Target: signal recognition particle 19 kDa protein from *Ignisphaera aggregans*; the sequence shown may be one domain of it.

Target sequence: MSKVYRVWIHYFDCATSRGFGRKVSRNLCVDRPSIEKILDVCRALNLKCQYIEGKKHPKHWFRYTGLISIEFNGRKSELVKLIAKNLKEKR

Starting binder, a nanobody: DVQLVESGGGLVQPGGSLRLSCAASGRTSGLLVMGWFRQAPGKAREFVVAIDWSGRTEDAVSLEGRFTISRDNAKNTVYLQINSLRPEDTAVYYCASNKWWSLNGLQSADFYSYWGQGTLVTVSS

In silico complex, binder last:
Amino acid sequence: MSKVYRVWIHYFDCATSRGFGRKVSRNLCVDRPSIEKILDVCRALNLKCQYIEGKKHPKHWFRYTGLISIEFNGRKSELVKLIAKNLKEKR
Amino acid sequence: DVQLVESGGGLVQPGGSLRLSCAASGRTSGLLVMGWFRQAPGKAREFVVAIDWSGRTEDAVSLEGRFTISRDNAKNTVYLQINSLRPEDTAVYYCASNKWWSLNGLQSADFYSYWGQGTLVTVSS
């Protein structure tokens, strides 16, 4: 059964520590991830996605953050790893 | 919250061309797709073409590439260029949009959340 997950762009950012919310290992992180790049991955993986405008993450209120809702049949950790791998490939 | 207004419809001769416009206003931030549908008398709404946030397009194969969408981001406006017009192209043309993206839903009218009022295109027979 598919679930809708909220996925923040800082999950993938090499500049974000695990304590500040990076969700992937340093081997899978990318420099300066963006909403557009994650939406490109949604298209490549045929995922249903929505950009959530105007949302600030509590730990990142002082810098650009971005939020995407993604429908996925599986666990959030699997989705996050899939996105990270595709972000690196599309660079 | 989002309003879509089509314009540019009218009467044209077979073989002619027409350019329709759809202006978006209101809370347009976050719109990921804009598309065109059409509805001939007595028929269901039919997908024509769509354009996404990156400028990539998807069109209905049955329309043989005669319909081209383009976008002017500065004006929040999309255009539909219709070439080689045929009498069967006579329909009300609707602009539609959504803040969700889904490739599987792109060609379904039920996917789109925002709709214009439509503009009539009549191709003389």

Everything below, structures and binding effects alike, was computed with a model and not measured in the lab. Residues are numbered sequentially along each chain.

## Mutant 1: D52T, K99F

This mutant combined D52T in CDR2 with K99F in CDR3. It came out far behind the starting design in the prediction, so the starting design remained the current lead. In that lead, binder D52 formed a salt bridge with target R43, while binder K99 only grazed target C49, Q50 and Y51. The model could not place the mutant reliably, so its new contacts cannot be described. Threonine carries no charge and cannot form that salt bridge, which probably hurt. With two swaps made together, though, the share owed to K99F stayed unknown.

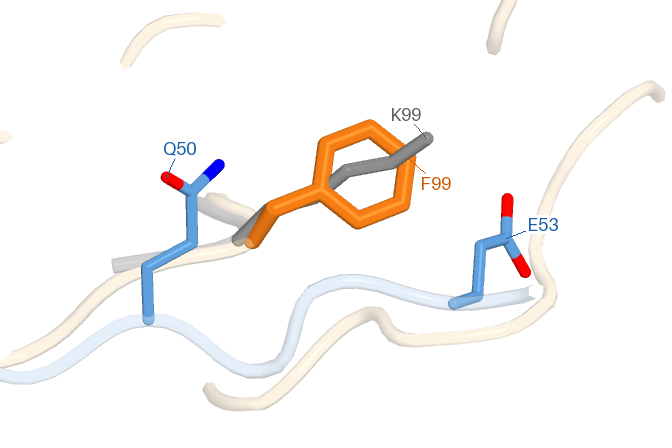
K99F laid onto the earlier design's pose, with the old side chain in gray, the new one in orange and target residues Q50 and E53 in blue. Dashes in these pictures mark polar contacts in a single prediction; the text follows the consensus of the predictions, so the two can differ.

## Mutant 2: L32F, K99P

Here L32F in CDR1 was paired with K99P in CDR3. Predicted affinity fell sharply, and the starting design stayed the current lead. Binder L32 had packed against target L39 and Q50, a greasy contact near the middle of the interface residues. Binder K99 had made only marginal contact with target C49, Q50 and Y51. Once again the modelled pose was too uncertain to read. Phenylalanine is as greasy as leucine but bulkier, so a size problem at position 32 is possible. Proline, which restricts the backbone, is an equally plausible culprit at position 99.

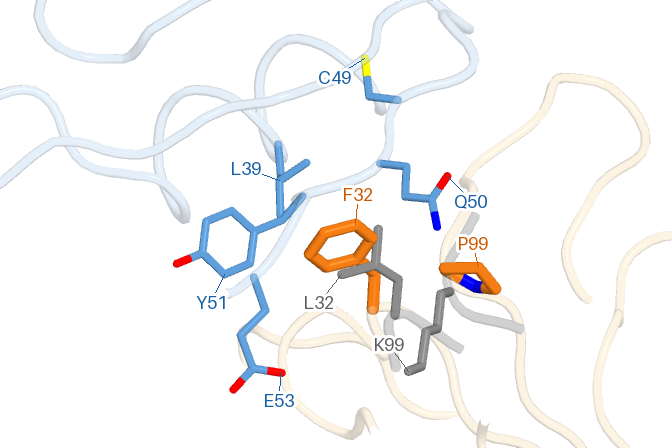
L32F and K99P, shown with target residues L39, C49, Q50, Y51 and E53.

## Mutant 3: L31I, D110S

The two swaps were L31I in CDR1 and D110S in CDR3. The modelled interaction was about as strong as before, and the current lead did not change. Neither binder residue had a steady contact with the target beforehand, and neither gained one. L31I exchanged one greasy side chain for another of the same size, while D110S removed a negative charge. With no target residue in steady contact at either position, a flat result is what one would expect.

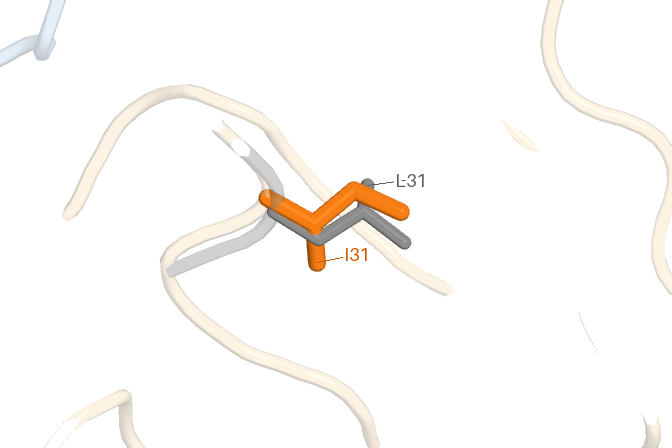
L31I, with no target residue close enough to be drawn.

## Mutant 4: G30N, E58Y

This mutant carried G30N in CDR1 and E58Y in CDR2. The pair was predicted to boost binding by a large margin, and the mutant became the current lead. Binder G30 has no side chain and had barely met target Y51 and E53. N30 packed against both and hydrogen-bonded to the backbone of Y51. At position 58, the glutamate had no steady target contact, whereas Y58 lightly touched target R43. One contact was lost: the hydrogen bond from binder W100 to target Q50. The new polar side chain at position 30 is the clearest visible gain, but the swaps were made together and the credit cannot be divided.

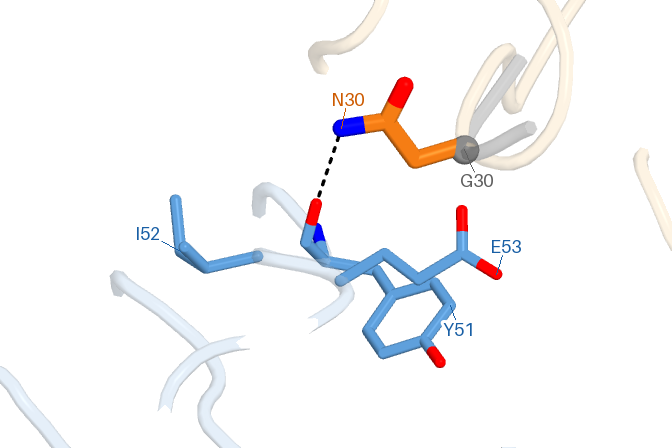
G30N, shown with target residues Y51, I52 and E53.

## Mutant 5: R56K

R56K, in CDR2, was the only swap. Predicted affinity hardly moved, so the current lead was kept. Binder R56 packed against target R43 even though both side chains are positively charged. K56 packed against the same residue. Lysine keeps the positive charge and the long side chain, so little about this contact should have changed, which fits the flat result.

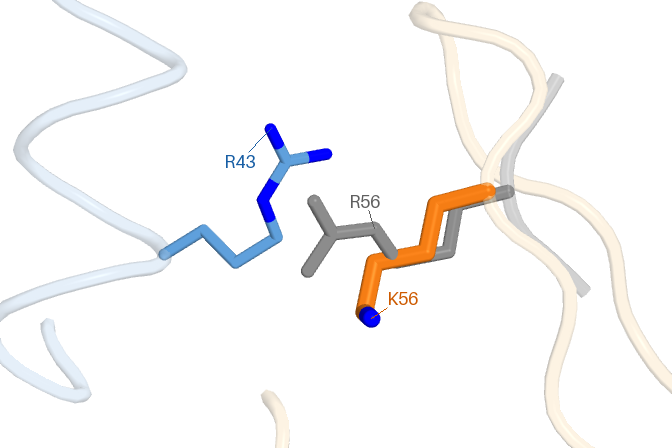
R56K, shown with target residue R43.

## Mutant 6: Y58H, F111Y

Y58H in CDR2 was combined with F111Y in CDR3. The mutant was computed to be strongly unfavorable, and the current lead stood. Binder Y58 lost its light touch on target R43 when it became histidine, and position 111 lost an equally light touch on target K48. Elsewhere, binder W100 regained its hydrogen bond to target Q50, and binder W101 began packing against target C42. On paper, then, the contacts gained look at least as good as those lost. They do not explain a drop this large, and the two swaps cannot be told apart.

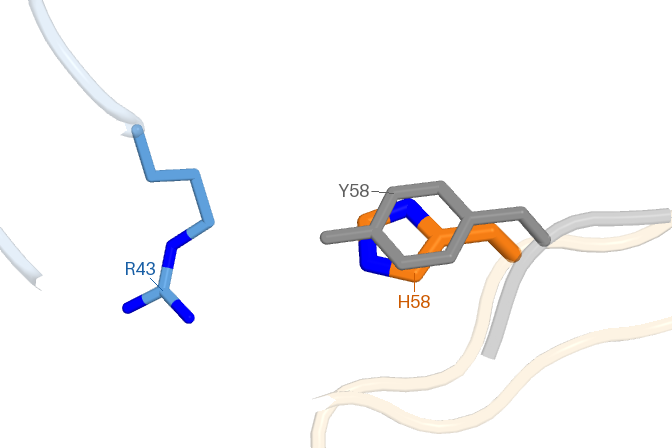
Y58H, shown with target residue R43.

## Mutant 7: L32N, R56P

The swaps were L32N in CDR1 and R56P in CDR2. Binding was predicted to diminish greatly, leaving the current lead in place. Binder L32 had packed against target L39 and Q50, and binder R56 against target R43. The model offered no dependable pose for the mutant, so what replaced those contacts is unknown. Asparagine is polar and a poor match for the greasy side chain of L39, which may account for part of the loss. Proline at position 56 could also have contributed.

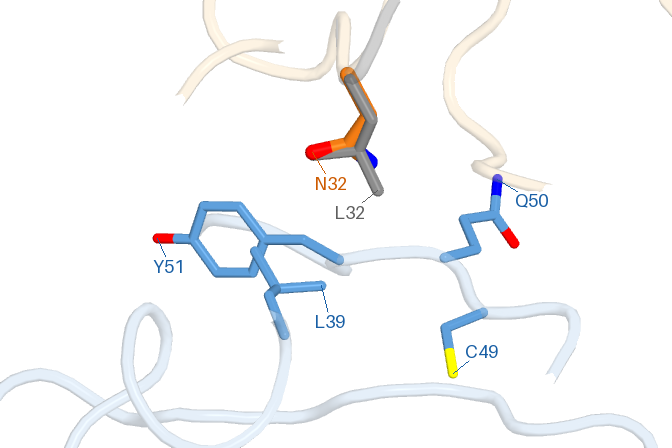
L32N laid onto the earlier design's pose, shown with target residues L39, C49, Q50 and Y51.

## Mutant 8: N30I, Y58K

Both positions changed in mutant 4 were changed again, with N30I in CDR1 and Y58K in CDR2. The mutant landed far behind the current lead in the prediction, and the lead was retained. Binder N30 had packed against target Y51 and E53 and hydrogen-bonded to the backbone of Y51. I30 kept only a faint touch on E53. K58 lost the slight contact that Y58 had made with target R43. Isoleucine's side chain cannot hydrogen-bond, so the loss at position 30 makes chemical sense, but the effect of Y58K was not separated from it.

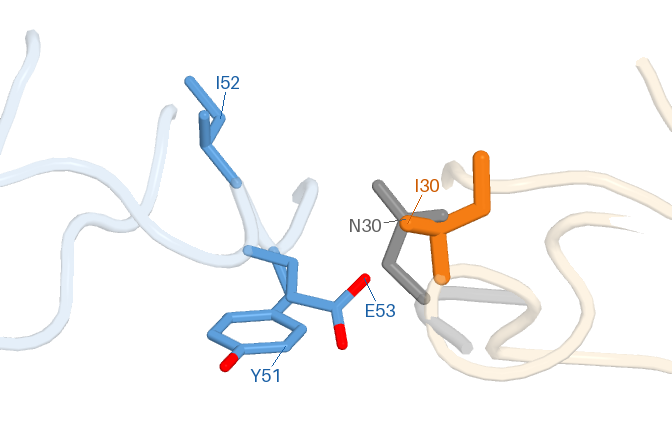
N30I, shown with target residues Y51, I52 and E53.

## Mutant 9: D52I

D52I, in CDR2, was tested alone. The modelled interaction became much weaker, and the current lead was unchanged. Binder D52 had held target R43 through a salt bridge. The mutant's pose was not trustworthy, so nothing can be said about where I52 settled. Isoleucine is uncharged and cannot pair with arginine, and losing that pairing is the likeliest reason for the drop. Because this was a single swap, it also shows that changing D52 can be enough to cause a large predicted loss, as seen with the pair in mutant 1.

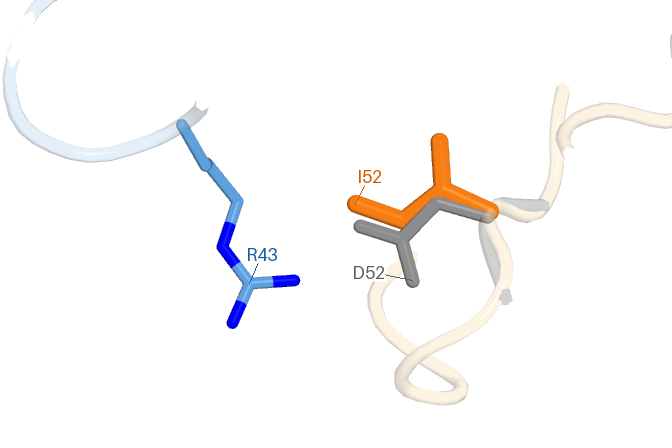
D52I laid onto the earlier design's pose, shown with target residue R43.

## Mutant 10: S54E, Y58N

This mutant joined two CDR2 swaps, S54E and Y58N. Predicted affinity dropped a long way, and the current lead held. Binder S54 had hydrogen-bonded to target R43, and binder Y58 had lightly touched the same residue. No reliable pose came out for the mutant. A glutamate near an arginine might look attractive on charge alone, yet any such benefit did not show. Glutamate is much larger than serine and may not fit there, though Y58N could equally have driven the loss.

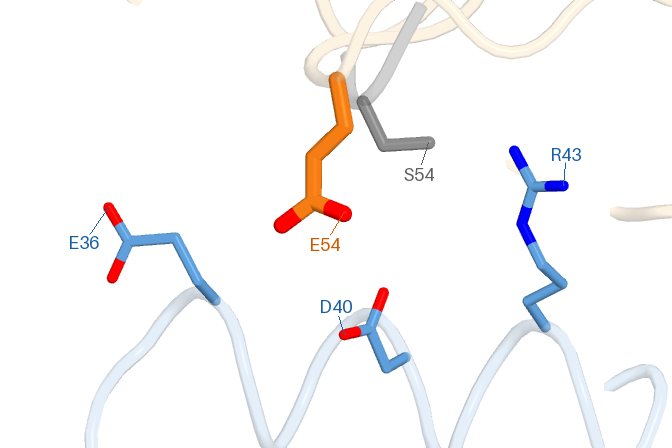
S54E, shown with target residues E36, D40 and R43.

## Mutant 11: W53Y

The single swap was W53Y, in CDR2. It was computed to be highly unfavorable, so the current lead carried on. Binder W53 had packed against target L39 and R43. Y53 still packed against L39 but exchanged R43 for target E36. It also hydrogen-bonded to target D40 and to the backbone of L39 and D40. Around it, binder L32 began packing against target Y51, while binder L103 stopped packing against target N46. The added hydrogen bonds did not rescue the prediction. Tyrosine is the smaller aromatic, and the lost packing on R43 may have mattered more than the polar gains.

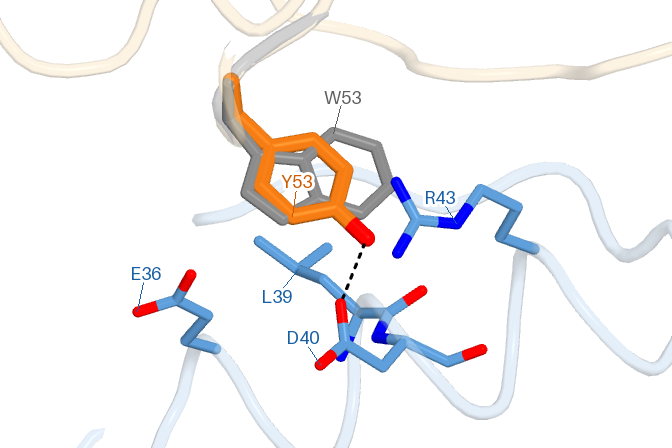
W53Y, shown with target residues E36, L39, D40 and R43.

## Mutant 12: L32Y

L32Y, in CDR1, was made by itself. Binding was predicted to weaken greatly, and the current lead remained. Binder L32 had packed against target L39 and Q50, whereas Y32 packed against L39 and target Y51. Binder W100 recovered its hydrogen bond to Q50, but binder L103 no longer packed against target N46. Tyrosine is larger than leucine and brings a polar hydroxyl, so it may suit this greasy spot less well. The contact changes alone look too modest for a loss of this size.

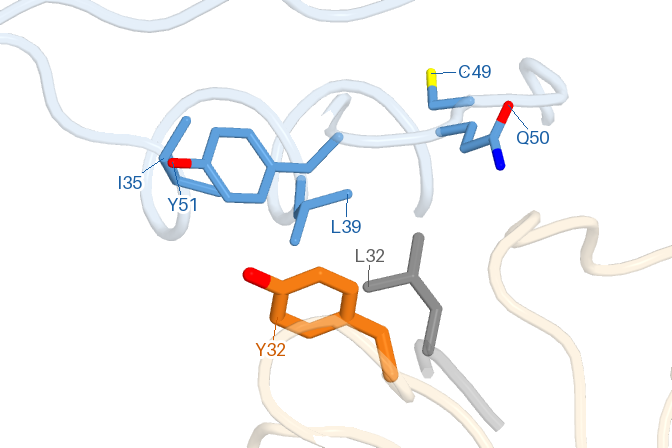
L32Y, shown with target residues I35, L39, C49, Q50 and Y51.

## Mutant 13: R56N

R56N, in CDR2, was the one swap. It left predicted affinity about where it was, and the current lead was kept. Binder R56 had packed against target R43 despite their like charges, while N56 only brushed against it. Asparagine is shorter and uncharged, so it gave up packing but also removed a positive charge from beside another one. Those two effects may have cancelled out.

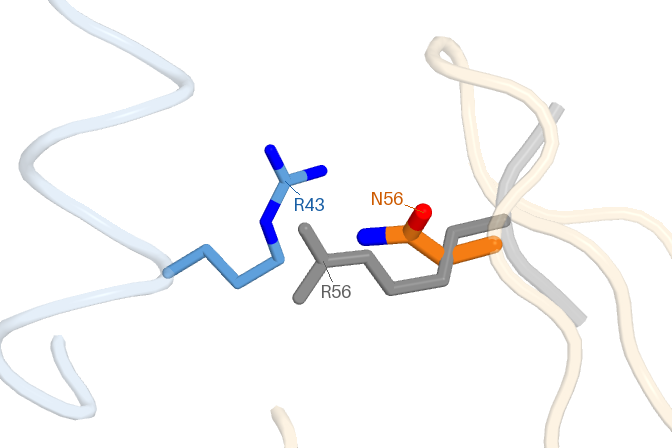
R56N, shown with target residue R43.

## Mutant 14: W101F

W101F, in CDR3, was tested alone. The mutant came out clearly ahead in the prediction and became the current lead. Binder W101 had packed against target R43 and shared a backbone-to-backbone hydrogen bond with target C49. F101 kept both contacts. The packing of binder L103 on target N46 disappeared, as it had in mutants 11 and 12, so its absence does not by itself mark a weaker design. No new contact explains the gain. Phenylalanine is a smaller aromatic and may simply fit more comfortably.

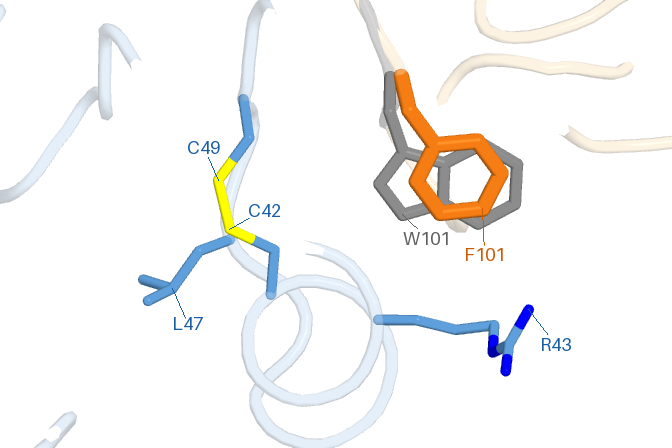
W101F, shown with target residues C42, R43, L47 and C49.

## Mutant 15: R56K

R56K, in CDR2, was tried again, this time on the lead containing F101. There was no meaningful change in predicted binding, and the current lead stayed put. Binder R56 and its replacement K56 both packed against target R43. As before, the swap preserved charge and approximate length, which probably explains why so little happened. The change at position 101 did not alter that result.

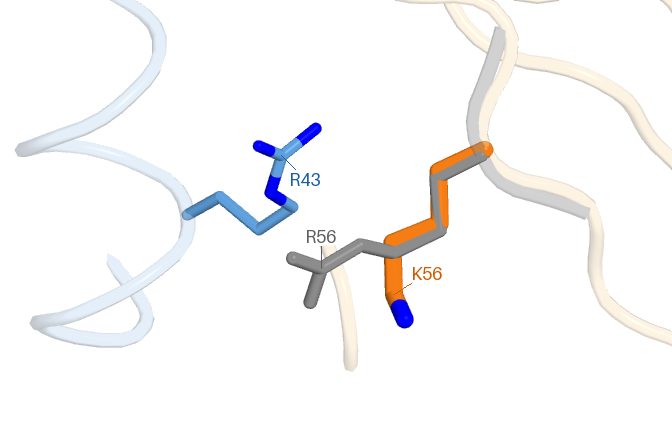
R56K on the newer lead, shown with target residue R43.

## Mutant 16: K99R, Q107R

Two CDR3 swaps, K99R and Q107R, were combined. The modelled interaction was neither clearly stronger nor clearly weaker, and the current lead was not replaced. Binder K99 had only grazed target C49, Q50 and Y51, while R99 packed against Q50. Position 107 had no steady target contact before or after. Arginine keeps lysine's positive charge, and the extra packing on an uncharged glutamine apparently added little.

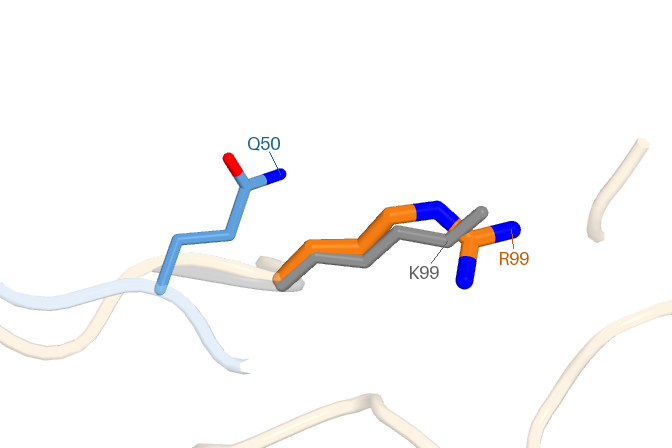
K99R, shown with target residue Q50.

## Mutant 17: D110S

D110S, in CDR3, now stood alone. Predicted affinity stayed level, so the current lead was retained. Binder D110 had no steady contact with the target, and neither did S110. Removing the negative charge made no visible difference, probably because no target residue was close enough to feel it strongly. The result agrees with mutant 3, where the same swap was paired with L31I.

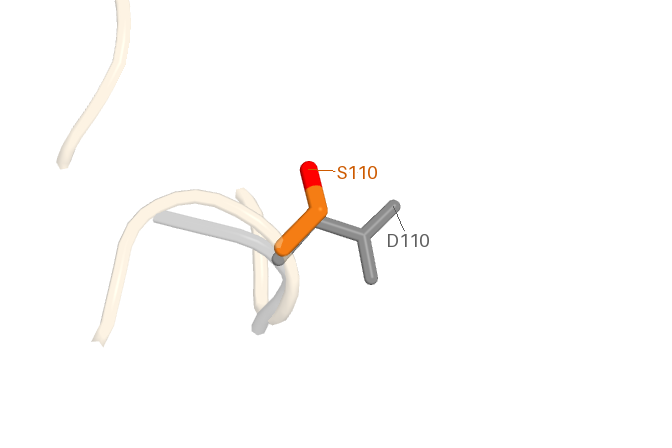
D110S, with no target residue close enough to be drawn.

## Mutant 18: F101I, N104Q

This mutant paired F101I with N104Q, both in CDR3. It was predicted to bind far more weakly, and the current lead was kept. Binder F101 had packed against target R43. I101 packed against target C49 instead, while the backbone hydrogen bond with C49 survived. Binder N104 had hydrogen-bonded to target N46, but Q104 only packed against it. Binder L103 moved onto R43, which did not make up the difference. Isoleucine is not aromatic, and that may matter beside an arginine, but the lost hydrogen bond at position 104 could be just as important.

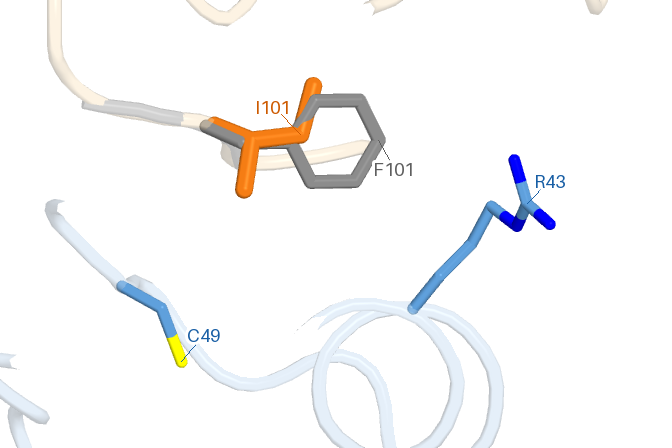
F101I, shown with target residues R43 and C49.

## Overall best design

The overall best was mutant 14, which carries G30N, E58Y and W101F. It was predicted to bind far better than the starting design, with a confidently modelled interface.

Final binder sequence: DVQLVESGGGLVQPGGSLRLSCAASGRTSNLLVMGWFRQAPGKAREFVVAIDWSGRTYDAVSLEGRFTISRDNAKNTVYLQINSLRPEDTAVYYCASNKWFSLNGLQSADFYSYWGQGTLVTVSS

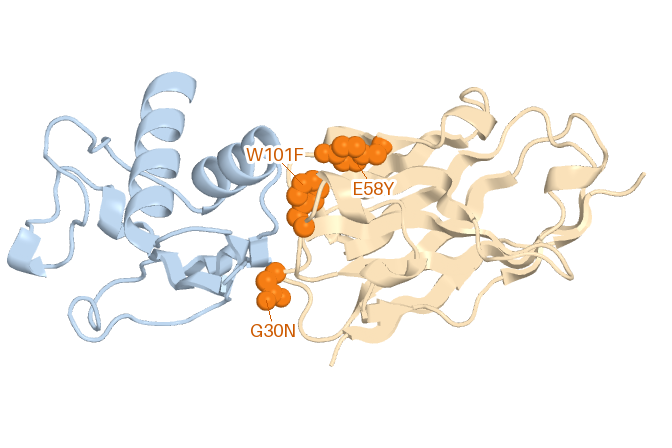
The whole final complex, with the target in pale blue, the binder in pale orange and the side chains that differ from the start as orange spheres.

## What this target wants from a binder

The predictions favor a binder that grips target R43 and covers the greasy side chain of L39. Position 52 needs an acid: D52 pairs with R43, and the uncharged isoleucine alone cost a great deal. Position 53 favors tryptophan, since even tyrosine, with its extra hydrogen bonds, fell far behind. Position 32 favors leucine. Tyrosine alone was much worse, and phenylalanine and asparagine also appeared in poor pairs.

At position 101, phenylalanine was favored over tryptophan. Isoleucine did badly, but only alongside N104Q, so the need for an aromatic there is likely, not settled. N30 and Y58 brought a large predicted gain together. N30 makes the more substantial contacts, with Y51 and E53, yet neither residue was tested alone. Histidine, lysine and asparagine at position 58 all appeared in much weaker mutants, each with a second swap.

Positions 56, 99 and 110 look more forgiving. Lysine and asparagine were tolerated at 56, arginine at 99 and serine at 110. Proline at 56 or 99, phenylalanine at 99 and glutamate at 54 are best treated with caution, as each was seen only in a poor pair. Binder S29, W100 and S102 also touch the target in the final model, but they were never changed, so their importance remains untested.

The broader lesson is to protect the charged pairing and the well-packed core first, and not to judge a swap by counting hydrogen bonds.